Interviewer: The binder covers a largely acidic surface of a Natronorubrum cytidine deaminase, including the first helix, a strand and nearby loops.

The target is: MNETELLEAARDVQSDAHVPYSEYRVGAALETADGEVFVGCNLENANYSNSLHAEEVAVAEAVKNGHRDFARLAVSSGRRDGVTPCGMCRQTLAEFCDDDLLVICDEGEDEDPMEYTLGGLLPNTITEEMLE

The starting nanobody, numbered sequentially, is: QVQLAESGGGLVQAGGSLRLSCAASGRNYKVRPHGWFRQAPGKERDFVAGISSATGYTYYADSVKGRFTITRDNYKNTLYLQMDSLKPEDTAVYYCKGLARDLERNLVRPVWGQGTLVTVSS

How do they meet?

Designer: The binder's CDR1 and CDR2 reach the helix, and CDR3 both touches it and pairs with the strand. Every structure and outcome here is a computed prediction, not a measurement.

Interviewer: What does P33I do in CDR1?

Designer: It comes out behind in the prediction. The binder's P33 has no steady target contact, yet the mutant cannot be placed confidently. Proline's rigidity may help shape the loop.

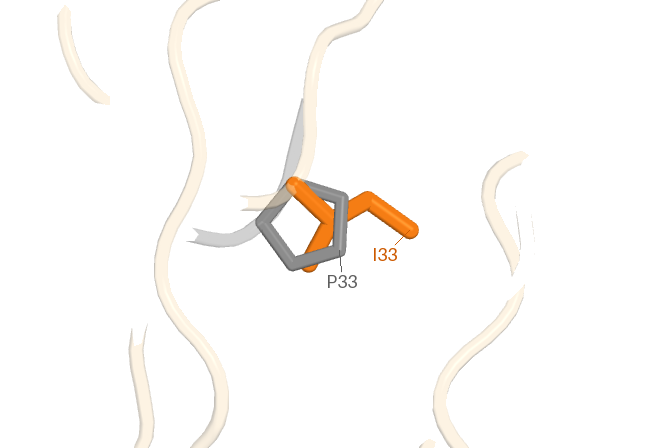
P33I, with no target residue near enough to draw; close-ups show old side chains gray, new ones orange and target residues blue. In every panel, a dashed line is a polar contact in that particular model; the description keeps to bonds found in a majority of the models.

Interviewer: And L99I+E104D, in CDR3?

Designer: That falls far behind, with no reliable pose. L99 packs against the target's helix at E5, E8 and A9, while E104 has no lasting contact. Either substitution could be responsible.

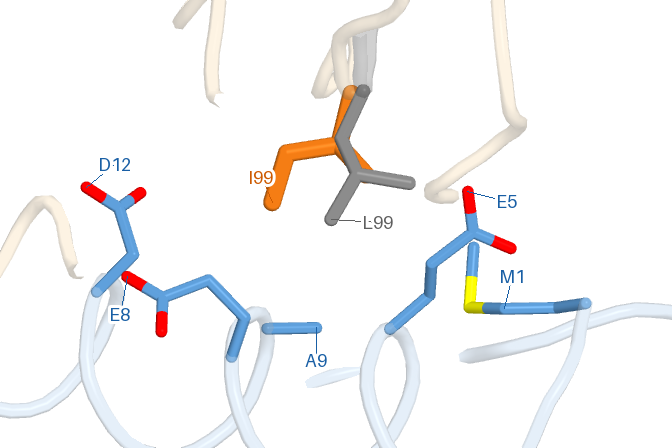
L99I beside target residues E5, E8, A9 and D12.

Interviewer: What about N106V?

Designer: The prediction puts it far behind. The binder's N106 makes a backbone hydrogen bond with the target's V39 and packs against V39 and E61. Valine leaves the pose uncertain, perhaps because a branched, nonpolar side chain sits poorly by that glutamate.

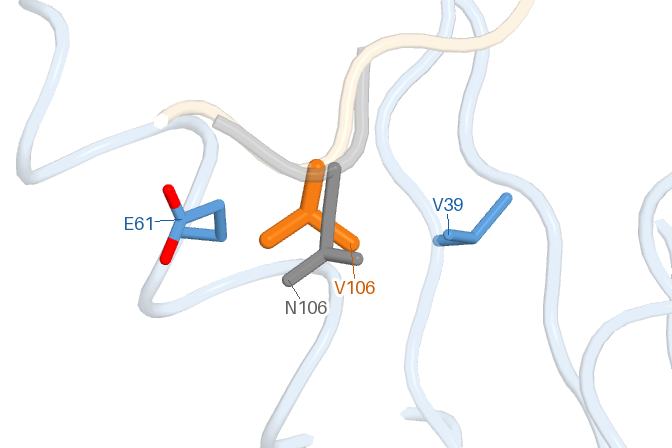
N106V beside target residues V39 and E61.

Interviewer: How does V31I+L99I fare?

Designer: It comes out ahead and becomes the working design. Position 31 has no steady contact either way. I99 packs further along the target's helix, on E8, A9 and D12. The binder's R32 gains a hydrogen bond to D12's backbone and a salt bridge with D16, while S52 and S53 lose hydrogen bonds to E8. Neither substitution is isolated, but isoleucine at 99 is evidently acceptable in this context.

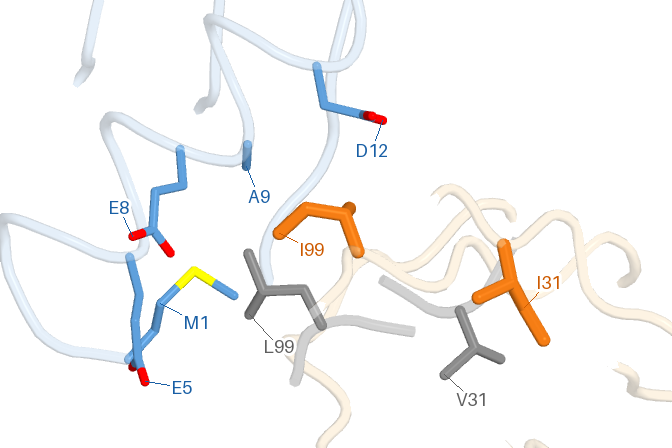
V31I+L99I with target residues E5, E8, A9 and D12.

Interviewer: And A54L+P110V?

Designer: This mutant trails by a wide margin. A54, in CDR2, now nestles against the target's Q14 and S15, and P110, in CDR3, rests on E5. No dependable pose emerges. Leucine may be too bulky, or the proline may be needed.

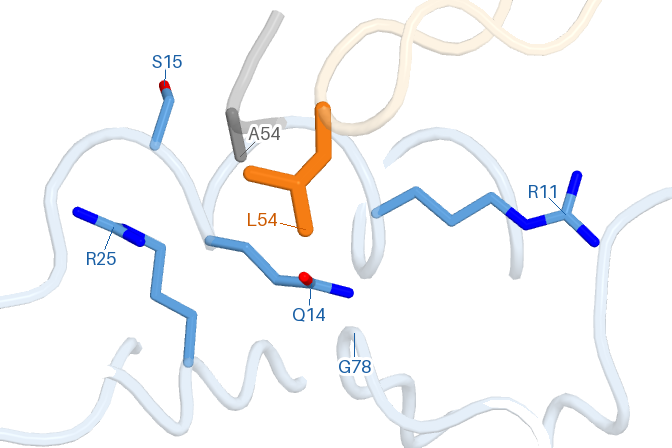
A54L among target residues R11, Q14, S15, R25 and G78.

Interviewer: What happens with K30R+R32Y?

Designer: It lands far behind, without a convincing pose. The binder's K30 forms a salt bridge with the target's D16, and R32 with both D12 and D16. Arginine keeps the charge at 30, whereas tyrosine removes it at 32, making that the likelier cause.

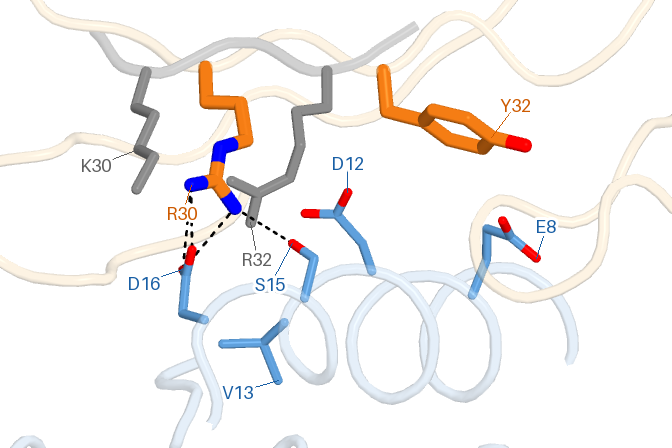
K30R+R32Y with target residues D12, V13, S15 and D16.

Interviewer: What about H34Q?

Designer: It also drops far behind. The binder's H34 packs against the target's E8, and with glutamine the placement becomes unreliable. The flat ring may provide support that a flexible amide cannot.

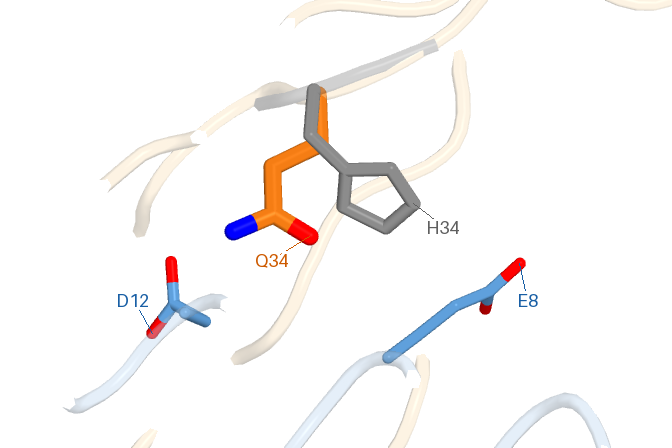
H34Q, overlaid on the earlier pose, near target residues E8 and D12.

Interviewer: And I99L+P110D?

Designer: The pair finishes far behind, with no trustworthy pose. It restores leucine against the target's helix and replaces the proline resting on E5 with an acid. Charge repulsion is plausible, though the two effects cannot be separated.

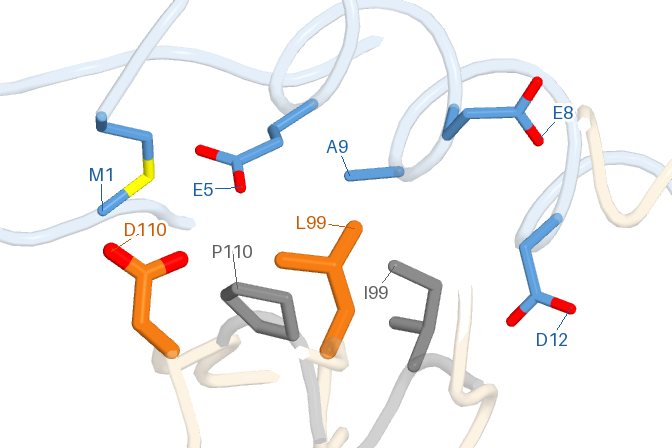
I99L+P110D with target residues M1, E5, E8, A9 and D12.

Interviewer: How about R32Y+A54K?

Designer: The prediction places it far behind and settles on no pose. The arginine that pairs with the target's D12 and D16 is gone, and a long lysine replaces the alanine tucked against Q14 and S15. Both could hurt.

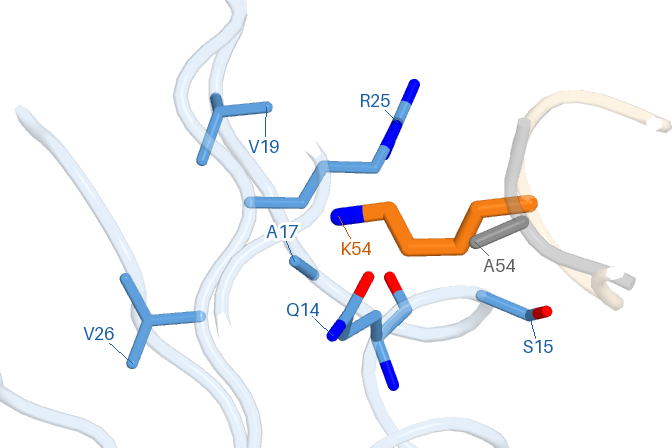
A54K, overlaid on the earlier pose, near target residues Q14, S15 and R25.

Interviewer: What does L107V do?

Designer: It moves ahead, so the working design now carries V31I+L99I+L107V. Like leucine, valine packs on the target's strand at E36 and F38, and the binder's S53 loses a hydrogen bond to D12. These contacts don't explain the gain, though valine's preference for extended backbones might suit this stretch of CDR3.

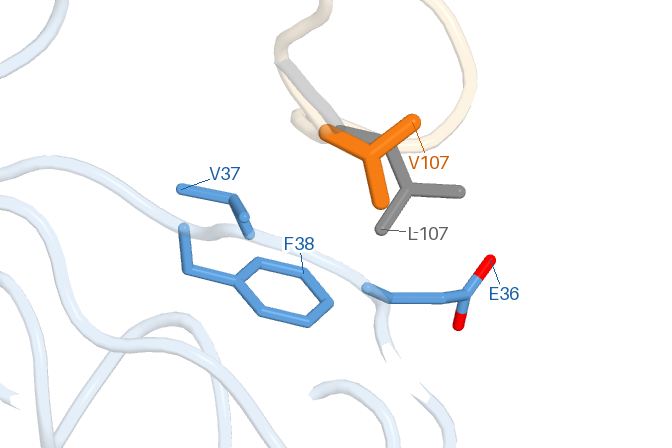
L107V beside target residues E36, V37 and F38.

Interviewer: And T55F+Y57R, in CDR2?

Designer: That comes out far behind. F55 adds the target's R79 to threonine's contact with G78. R57 gains a salt bridge with E109, but gives up tyrosine's hydrogen bonds to R80 and D110 and brings positive charge near R80. The binder's S53 and A54 also lose hydrogen bonds to S15. Repulsion or extra bulk may displace the loop.

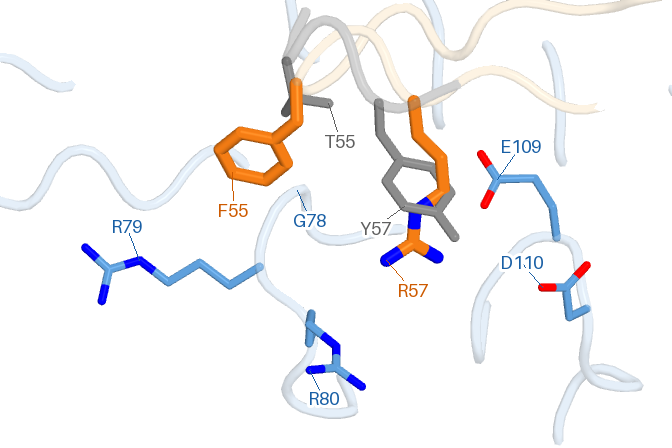
T55F+Y57R with target residues G78, R79, R80, E109 and D110.

Interviewer: What about R32Y alone?

Designer: By itself it falls far behind, with no secure pose. Tyrosine cannot reproduce arginine's salt bridges with the target's D12 and D16. This substitution could therefore account for both earlier losses involving it, leaving K30R and A54K unjudged.

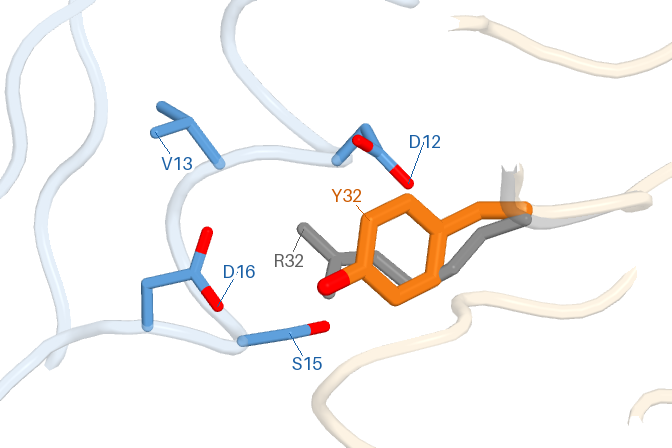
R32Y, overlaid on the earlier pose, near target residues D12, S15 and D16.

Interviewer: And V107Y?

Designer: It comes out behind. Tyrosine keeps the contact with the target's F38 but loses E36. With valine ahead of both leucine and tyrosine, the site seems to prefer a compact side chain.

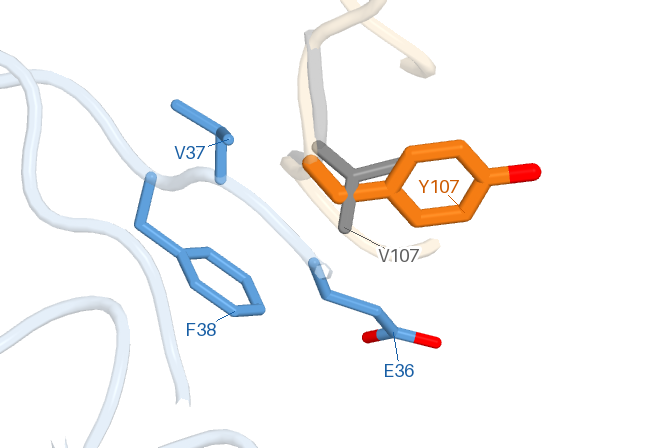
V107Y beside target residues E36, V37 and F38.

Interviewer: How does R32K+R101I do?

Designer: It ends up far behind, its pose in doubt. R101, in CDR3, only grazes the target's D16, whereas R32 is closely engaged with D12 and D16. Lysine keeps the charge but lacks arginine's broad hydrogen-bonding head. That may matter, although isoleucine could contribute.

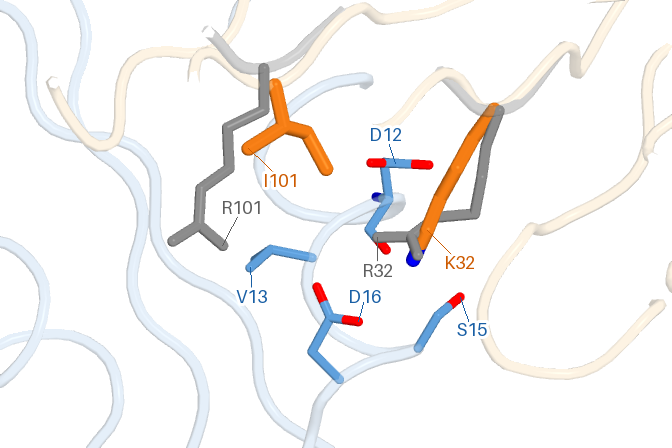
R32K+R101I, overlaid on the earlier pose, near target residues D12, V13 and D16.

Interviewer: What about R32D+Y57W?

Designer: The prediction leaves it far behind. D32 puts an acid near the target's D12, replacing attraction with likely repulsion. W57 packs on G78, R79 and R80 without tyrosine's hydrogen bonds, and the binder's S53 and A54 lose theirs to S15. Neither substitution can be blamed alone.

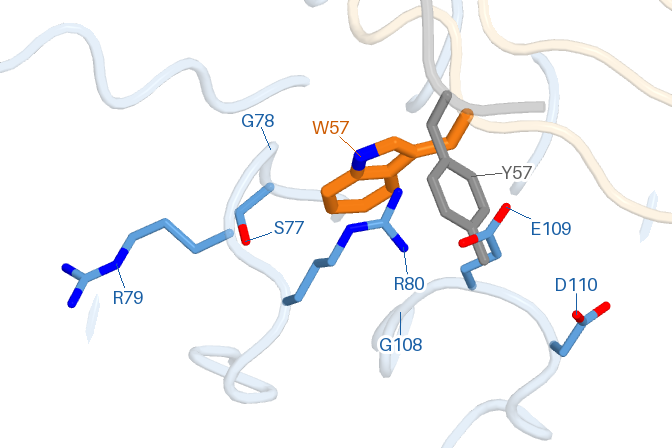
Y57W near target residues G78, R79, R80, E109 and D110.

Interviewer: And R101Y?

Designer: This one comes out ahead and is kept. Where arginine hardly reaches the target's D16, tyrosine packs on D12 and V39 and hydrogen bonds to D12 and the backbone of V13. A ring with a polar tip seems to suit this junction of helix and strand. Elsewhere, the binder's S53 regains its bond to D12, N106 trades a bond to E61 for one to N65, and Y57 loses its bond to R80.

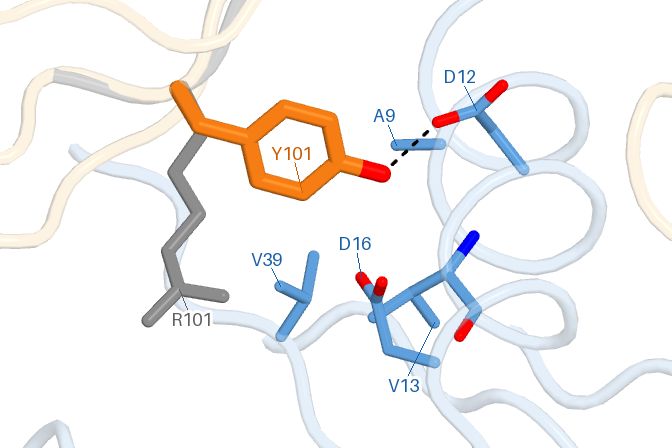
R101Y among target residues A9, D12, V13, D16 and V39.

Interviewer: Which design is best overall?

Designer: V31I+L99I+L107V+R101Y, which is far ahead of the start in the prediction and has a confidently modelled interface.

Its sequence is: QVQLAESGGGLVQAGGSLRLSCAASGRNYKIRPHGWFRQAPGKERDFVAGISSATGYTYYADSVKGRFTITRDNYKNTLYLQMDSLKPEDTAVYYCKGIAYDLERNVVRPVWGQGTLVTVSS

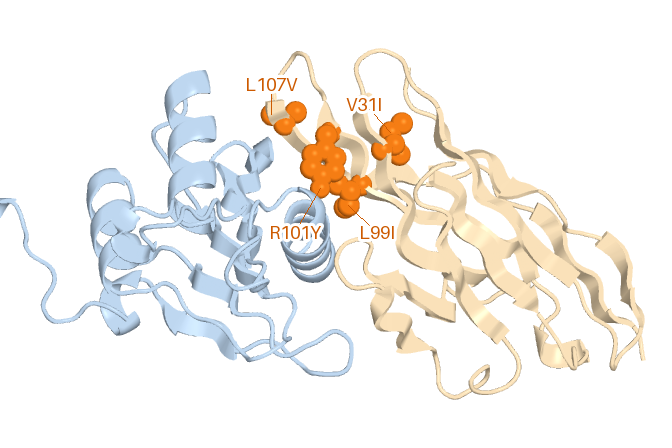
The final complex, with the target pale blue, the binder pale orange and substituted side chains as orange spheres.

Interviewer: What does this target want from a binder?

Designer: The predictions favor positive charge facing the acidic helix, especially the binder's R32 at D12 and D16, with K30 at D16 and K97 at E5 and E8. They favor close packing from H34 and I99, and tyrosine at 101 between helix and strand. Along the strand, they favor compact V107 and polar N106, beside V108's backbone pairing with the target's V37. In CDR2, the best design keeps small A54 against S15, and Y57 hydrogen bonded to the target's D110.

They argue against replacing the binder's R32, H34 or P33, and against a large ring at 107. More tentatively, since the evidence comes from paired substitutions, avoid extra bulk at 54 and 55, positive charge beside the target's R80, and acids facing its helix.